# Nanobody design against a RidA family protein

The target is a RidA family protein from Alphaproteobacteria. Its binding site combines a helical face, an adjoining strand and a stretch near the N-terminus that is largely loop.

Target sequence: MLEPISPNPESDAKLAYSQGMVVRGETRTLYISGQVAADAAGQVAPDFEGQVRQVWTNLIGVLSAANMKVTDLIKVTAFLTDTKDFPVYVKLRAEFLSGHKPTSTLLVVSALARPEWKIEVEAVAVSTSG

Starting nanobody (VHH, 125 residues): QVQLQESGGGLVQPGGSLRLSCAASGLTDLINAMGWFRQAPGKEREFVAMIDWVFGDTDYADSVKGRFTISRDNGKNTVYLQMDSLKPEDTAVYYCAAREYDPLKEKLNEKYASWGQGTQVTVSS

This is the structural model for those sequences.
């Protein structure tokens, strides 16, 4: 069972993420490697929106391979390369999460492993057996 | 802080045209939409038009559809309101407004928090 934790419930209700999550009674934990913006053929979209959609498609693919869903995410860490890209990212993330609020770290870094990559996302998911 | 500066207001006859400009400065990296509002004497401020940064969508008040066009200079943080077929009821102070990404909440603000000082548009014979 995933229990969102809110030290300040009124202000925390306004966030797009949870401050913390307690996991109870779970039997399976999935650690998801950083997903990059390359598709199965290794192609990377030239624009940031296309890269975000590909990264989240790849992340959902890992969840599906483990018989998990986005509602099983407990932690999402996103690495962007440009602060001007935050509005597009949070808009698209909200679409993929459909109201689910995992814990979140959202950063701008100086570079990712390839200069054309504009985003990388790693995550942790948890589900109960059954 | 985002600062907004309007220009382009003035006096025009019915049926005429004006183009308003709004330049944003300061912490403009966080802007996710800009728009225009207007306020006639003794009336509440009303929405006129907006353009967003996320997908480039535009929206217009019914009273100005087909007559006003909002646009953005992609190389600059400037928006324009082209006002054609002006009517006396378009007389108002026109305000530019911006809403921003909120990094603490990790979401786009839905309310406009940054406002210009306004530019007067007067439509009369």
């Amino acid at each position: 069972m995933l229990e969102p934790i809110s030290p300040n419930p009124e202000s925390d209700a306004k966030l797009a993420y949870s401050q913390g999550m307690v996991v109870r009674g779970e039997t399976r934990t999935l650690y998801i490697s950083g997903q990059v913006a390359a598709d199965a053929a290794g192609q990377v979209a030239p624009d940031f929106e296309g890269q975000v959609r590909q990264v989240w498609t790849n992340l959902i693919g890992v969840l599906s391979a483990a018989n998990m869903k986005v509602t099983d995410l407990i932690k999402v860490t996103a690495f962007l390369t440009d602060t001007k890209d935050f509005p597009v990212y949070v808009k698209l993330r909200a679409e993929f999460l459909s109201g689910h609020k995992p814990t979140s770290t959202l950063l701008v870094v100086s570079a990712l492993a390839r200069p054309e990559w504009k985003i990388e996302v790693e995550a942790v998911a948890v589900s109960t057996s059954g | 802080q985002v600062q907004l500066q309007e220009s382009g207001g003035g006096l025009v006859q019915p049926g005429g045209s004006l183009r308003l400009s709004c330049a944003a400065s300061g912490l403009t990296d966080l802007i996710n939409a800009m728009g225009w509002f207007r306020q006639a004497p003794g009336k509440e401020r009303e929405f006129v038009a907006m353009i967003d940064w996320v997908f480039g969508d535009t929206d217009y008040a019914d009273s100005v559809k087909g007559r006003f066009t909002i646009s953005r200079d992609n190389g600059k943080n400037t928006v324009y309101l082209q006002m054609d077929s002006l009517k006396p009821e378009d007389t108002a102070v026109y305000y530019c407004a911006a809403r921003e990404y909120d990094p603490l909440k990790e979401k786009l603000n839905e309310k406009y928090a940054s406002w210009g000082q306004g530019t007067q548009v007067t439509v009369s014979s």

All structures and binding effects here are computed and would need experiments to confirm them. Residues are numbered sequentially along each chain, without an antibody numbering scheme.

In the starting model, the binder's CDR3 makes most of the contacts. Its Y101 and L108 rest on the target helix around P87 and V90, while L104, K105 and K107 hydrogen-bond to target Y17, A16 and K14, respectively. Binder E106 forms a salt bridge with target R93. In CDR2, V54 and F55 lie against target K91, and in CDR1, D29 hydrogen-bonds to target T83.

## Step 1: N32→Y

N32→Y is predicted to strengthen binding to the target. This CDR1 asparagine only grazes target P87, whereas tyrosine packs against it. Aromatic rings pair well with proline, which may explain the gain, even though binder F55 loses contact with target E49. The variant becomes the current lead.

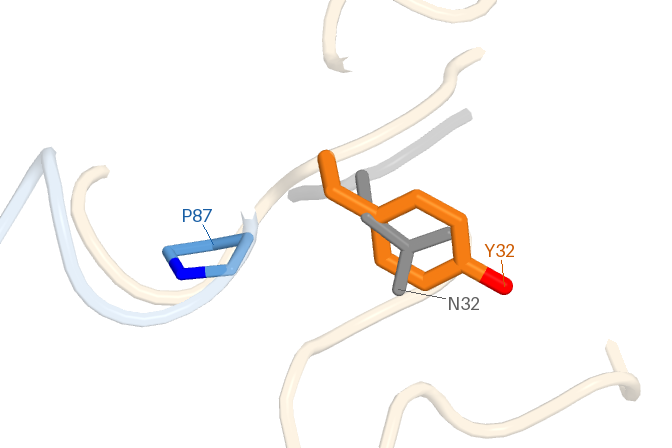
N32→Y beside target P87, with the old side chain in gray, the new one in orange and the target in blue. These views use one predicted model apiece and draw its polar contacts as dashes; the description keeps to bonds found in a majority of the models.

## Step 2: V54→I, Y101→K, K105→H

Following V54→I, Y101→K and K105→H, the nanobody is expected to bind far more weakly. In the lead, V54 touches target P87, V88 and K91, Y101 covers target F86, P87 and V90, and K105 lies along target K14 to A16. The variant cannot be placed reliably, so its contacts are unknown. A charged lysine on a nonpolar patch is a plausible cost, but the three effects cannot be separated. The lead stays.

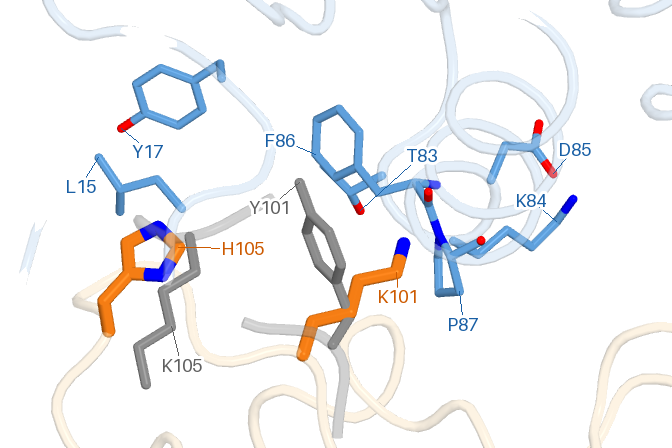
Y101→K and K105→H, laid onto the earlier pose, near target L15, Y17 and T83 to P87.

## Step 3: Y101→M

With Y101→M, the modelled nanobody binds the target more readily. Methionine touches the same target residues as tyrosine, F86, P87 and V90, and binder L30 now reaches F86 too. A flexible, nonpolar chain may follow this surface better than a rigid ring and leave room for CDR1. M101 is carried forward.

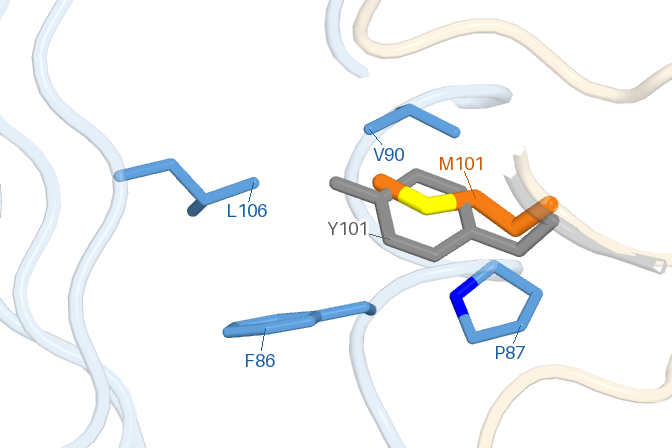
Y101→M with target F86, P87, V90 and L106.

## Step 4: E106→S

Against the current lead, the E106→S variant ranks far lower for predicted binding. The CDR3 glutamate pairs with target R93, hydrogen-bonds to target S104 and lies against target Y17 and L106. With serine, no dependable binding arrangement emerges. This short side chain probably gives up both the polar links and the packing while replacing neither. The change is dropped.

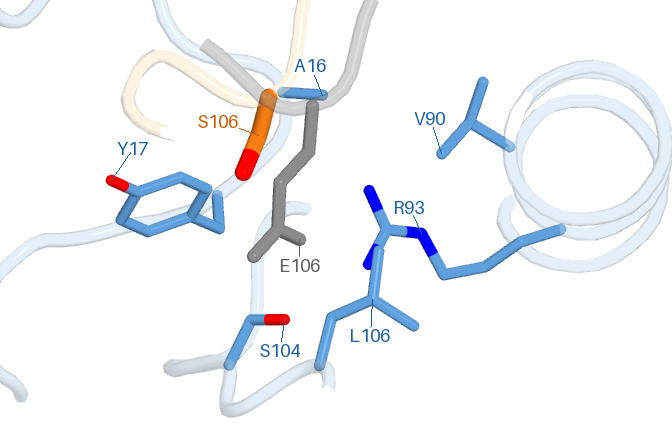
E106→S, laid onto the earlier pose, among target Y17, V90, R93, S104 and L106.

## Step 5: K105→L, E106→L, L108→F

Together, K105→L, E106→L and L108→F are predicted to leave the nanobody better able to bind. Binder L105 keeps the backbone hydrogen bond to target A16 and the contact with K14, but no longer touches L15. Binder L106 gives up the glutamate's links to target R93, S104 and L106, and sits against Y17 and V90. Binder F108 covers target P87 and V90, as the lead's leucine does, and also reaches K91.

Elsewhere, binder V54 gains a backbone hydrogen bond to target K91, and binder Y32 comes away from P87. Nonpolar packing may compensate for the lost salt bridge, although no single change can take the credit. All three enter the lead.

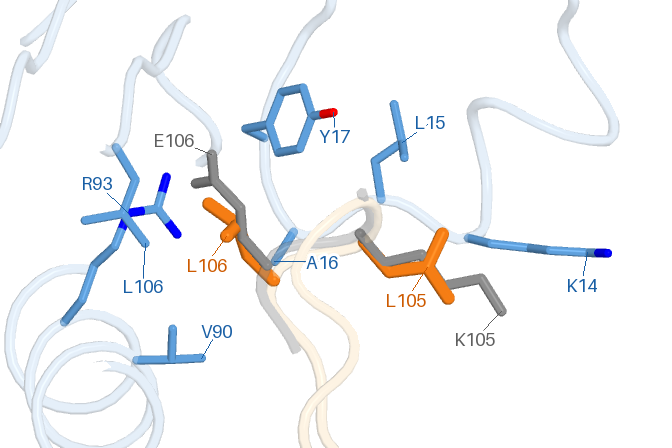
E106→L and K105→L with target K14 to Y17, V90, R93 and L106.

## Step 6: D29→Y

D29→Y gives a modelled complex that is probably looser than the current lead. The CDR1 aspartate touches target T83 and K84, close to the similarly charged D82. Tyrosine keeps T83 but trades K84 for F86, and binder L30 loses its own contact with F86. The ring may simply displace a useful neighbor, while removing a negative charge beside K84. D29 stays.

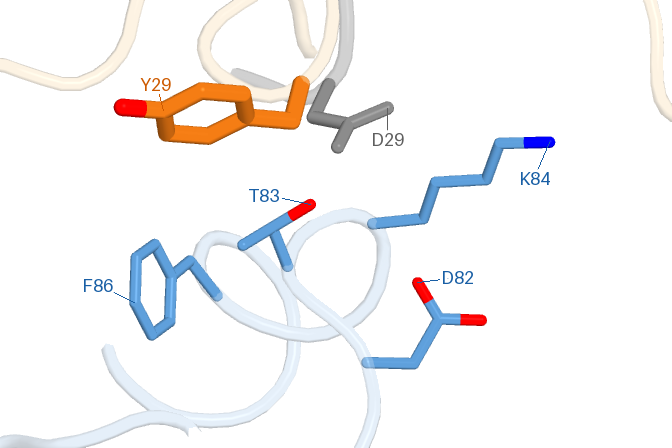
D29→Y with target D82, T83, K84 and F86.

## Step 7: L105→D

L105→D greatly weakens computed binding. Aspartate preserves the leucine's backbone bond to target A16 and its contact with K14, and even adds L15, so the contacts do not explain the drop. One possibility is that a short, charged side chain is costly to pull out of water here, since it forms no salt bridge with K14 in return. The lead keeps L105.

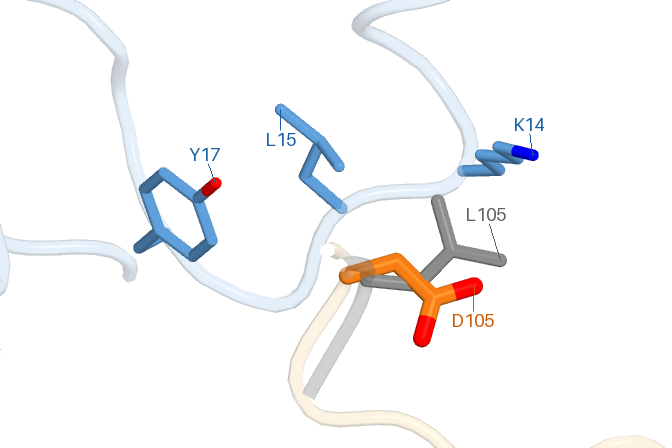
L105→D with target K14, L15 and Y17.

## Step 8: D29→N

Following D29→N, the nanobody is predicted to bind more weakly. Asparagine has almost the shape of aspartate and touches the same target residues, T83 and K84. Removing the charge should ease any repulsion from target D82, yet there is no net benefit. This suggests that the charge helps overall, perhaps through attraction to K84, although no salt bridge is modelled. The lead is unchanged.

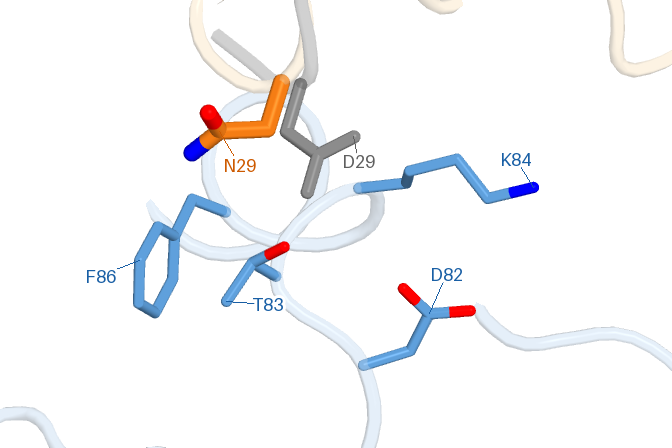
D29→N with target D82, T83, K84 and F86.

## Step 9: F55→Y

With F55→Y, the nanobody is expected to bind much less readily. The CDR2 ring still lies on target K91 and now reaches E49, and binder L106 picks up a contact with target L106. However, binder V54 loses both its packing against P87 and its backbone bond to K91, and binder L30 leaves F86. Accommodating the added hydroxyl seems to shift the binder on the target helix. F55 is retained.

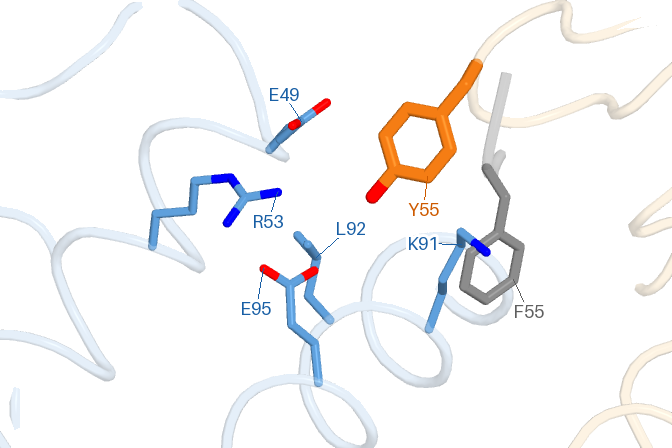
F55→Y, with the old binder laid onto the new pose, near target E49, R53, K91, L92 and E95.

## Step 10: M101→F

Compared with the current lead, the M101→F variant ranks far lower for computed binding. Phenylalanine keeps target F86 and V90 but loses the methionine's contact with P87, and binder L30 again parts from F86. Both aromatic residues tried here fare worse than methionine and lack that L30 contact, so shape and flexibility appear to matter beyond hydrophobicity. M101 stays.

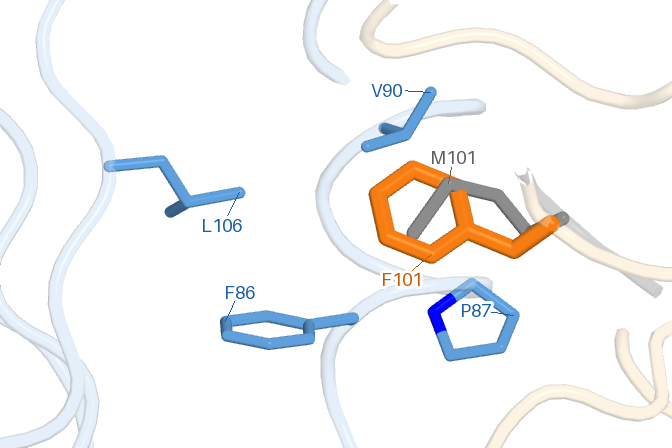
M101→F with target F86, P87, V90 and L106.

## Step 11: F108→I

F108→I is predicted to leave the nanobody much less able to bind. Isoleucine holds target P87 and K91 but misses V90, which the ring covers. Binder V54 loses target P87 and V88, while binder Y32 gains P87 and K91 and binder F55 gains E49. The shorter, branched side chain probably cannot span the helical face, and the rearranged contacts do not appear to compensate. The change is dropped.

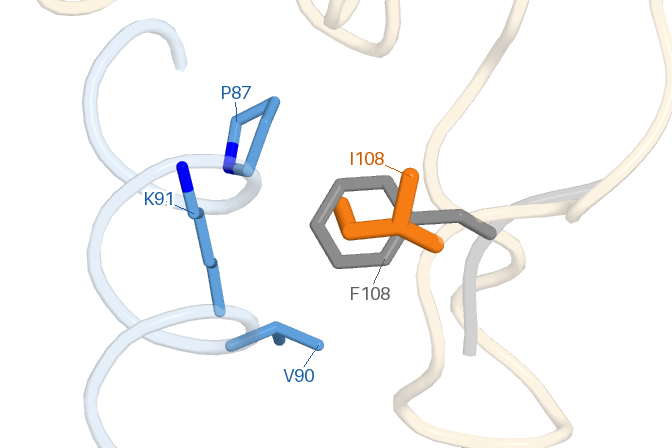
F108→I with target P87, V90 and K91.

## Step 12: D29→T, L30→F, L104→F

D29→T, L30→F and L104→F give a modelled complex that is probably far looser than the current lead. T29 keeps target T83 but loses K84, and F30 touches target F86 as leucine does. F104 retains the backbone bond to target Y17, and both it and binder L105 gain contact with L15. Losing the aspartate may contribute, given steps 6 and 8, but the contacts do not account for so large a fall, and neither phenylalanine is tested alone. None of the three is kept.

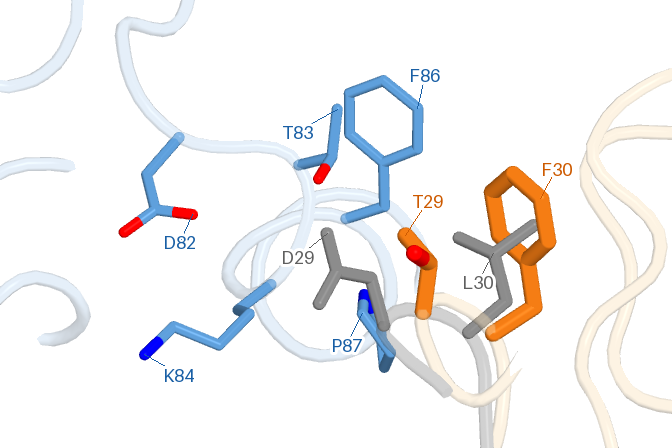
D29→T and L30→F with target D82, T83, K84, F86 and P87.

## Step 13: D29→S, L30→D, L106→V

The combination of D29→S, L30→D and L106→V sharply weakens predicted binding. The variant has no trustworthy placement, which leaves only the lead's contacts to reason from. Serine removes the charge beside target K84, aspartate puts a charge where L30 meets target F86, and valine shortens the side chain touching target Y17 and V90. Any of these could hurt. The lead stands.

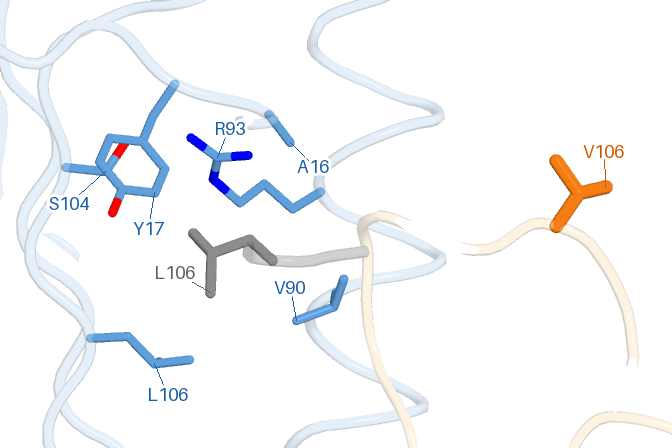
Binder L106→V, laid onto the earlier pose, among target Y17, V90, R93, S104 and L106.

## Step 14: L104→K, L105→R, L106→F

Following L104→K, L105→R and L106→F, the nanobody is expected to bind far more weakly. In the lead, L104 and L105 make backbone bonds to target Y17 and A16, and binder L106 rests on Y17 and V90. How the variant would sit is uncertain. Two positive charges near target K14 may be repelled, or the larger ring may not fit, but neither idea is tested separately. The three leucines stay.

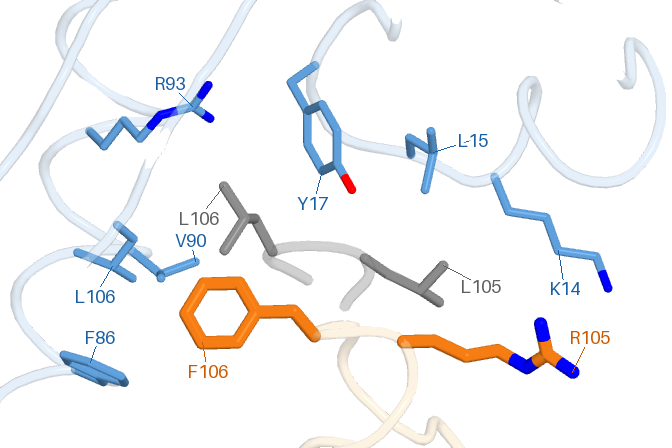
Binder L106→F and L105→R, laid onto the earlier pose, near target K14, L15, Y17, F86, V90 and R93.

## Step 15: D29→S

With D29→S, the modelled nanobody binds the target less readily. Serine touches target T83 and K84 just as aspartate does, so packing partners do not explain the difference. As with asparagine, the missing charge is a reasonable suspect. The loss is smaller than in step 13, implying that one or both of the other changes there add to the damage. D29 is retained.

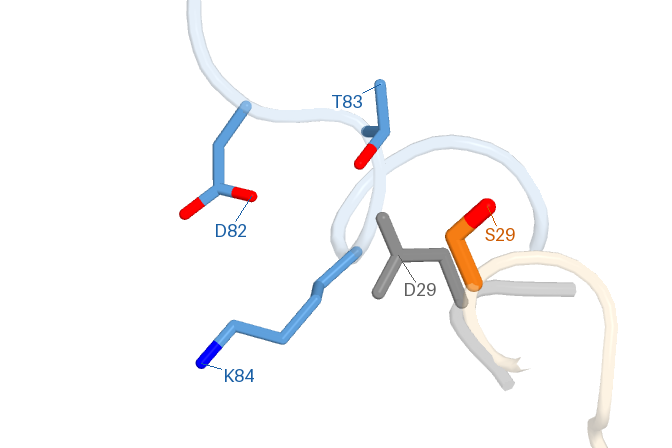
D29→S with target D82, T83 and K84.

## The final design

The best design is the lead from step 5, carrying N32→Y, Y101→M, K105→L, E106→L and L108→F. Its predicted binding is far better than that of the starting nanobody, and its interface is modelled with moderate confidence.

Final sequence: QVQLQESGGGLVQPGGSLRLSCAASGLTDLIYAMGWFRQAPGKEREFVAMIDWVFGDTDYADSVKGRFTISRDNGKNTVYLQMDSLKPEDTAVYYCAAREMDPLLLKFNEKYASWGQGTQVTVSS

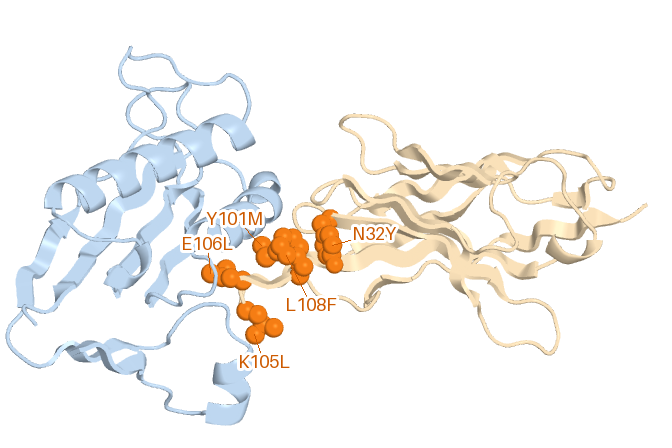
The whole final complex, with the target in pale blue, the binder in pale orange and the side chains that differ from the start as orange spheres.

## What this target wants from a binder

The predictions favor nonpolar cover over target F86, P87, V90 and the neighboring K91, with closely matched shapes. Binder position 101 does better with flexible methionine than with tyrosine or phenylalanine, whereas 108 prefers a phenylalanine ring to isoleucine. Binder L30, V54 and F55 complete this cover, and an added hydroxyl at 55 is strongly disfavored. Tyrosine is favored over asparagine at 32, though its contact with target P87 is absent from the final model.

Along target K14 to Y17, the favored design makes hydrogen bonds involving the backbone through binder positions 104, 105 and 107. Leucine suits 105 far better than aspartate. Binder position 106 appears to need enough length to pack against target Y17: glutamate does much better than serine, and leucine serves without a salt bridge when accompanied by L105 and F108. At binder position 29, aspartate beats every neutral replacement tried alone, despite the nearby target D82.

The predictions also argue against changes that pull binder L30 or V54 off the helix. New charges at binder positions 30, 101 and 104 look unfavorable too, though that evidence comes only from combined changes.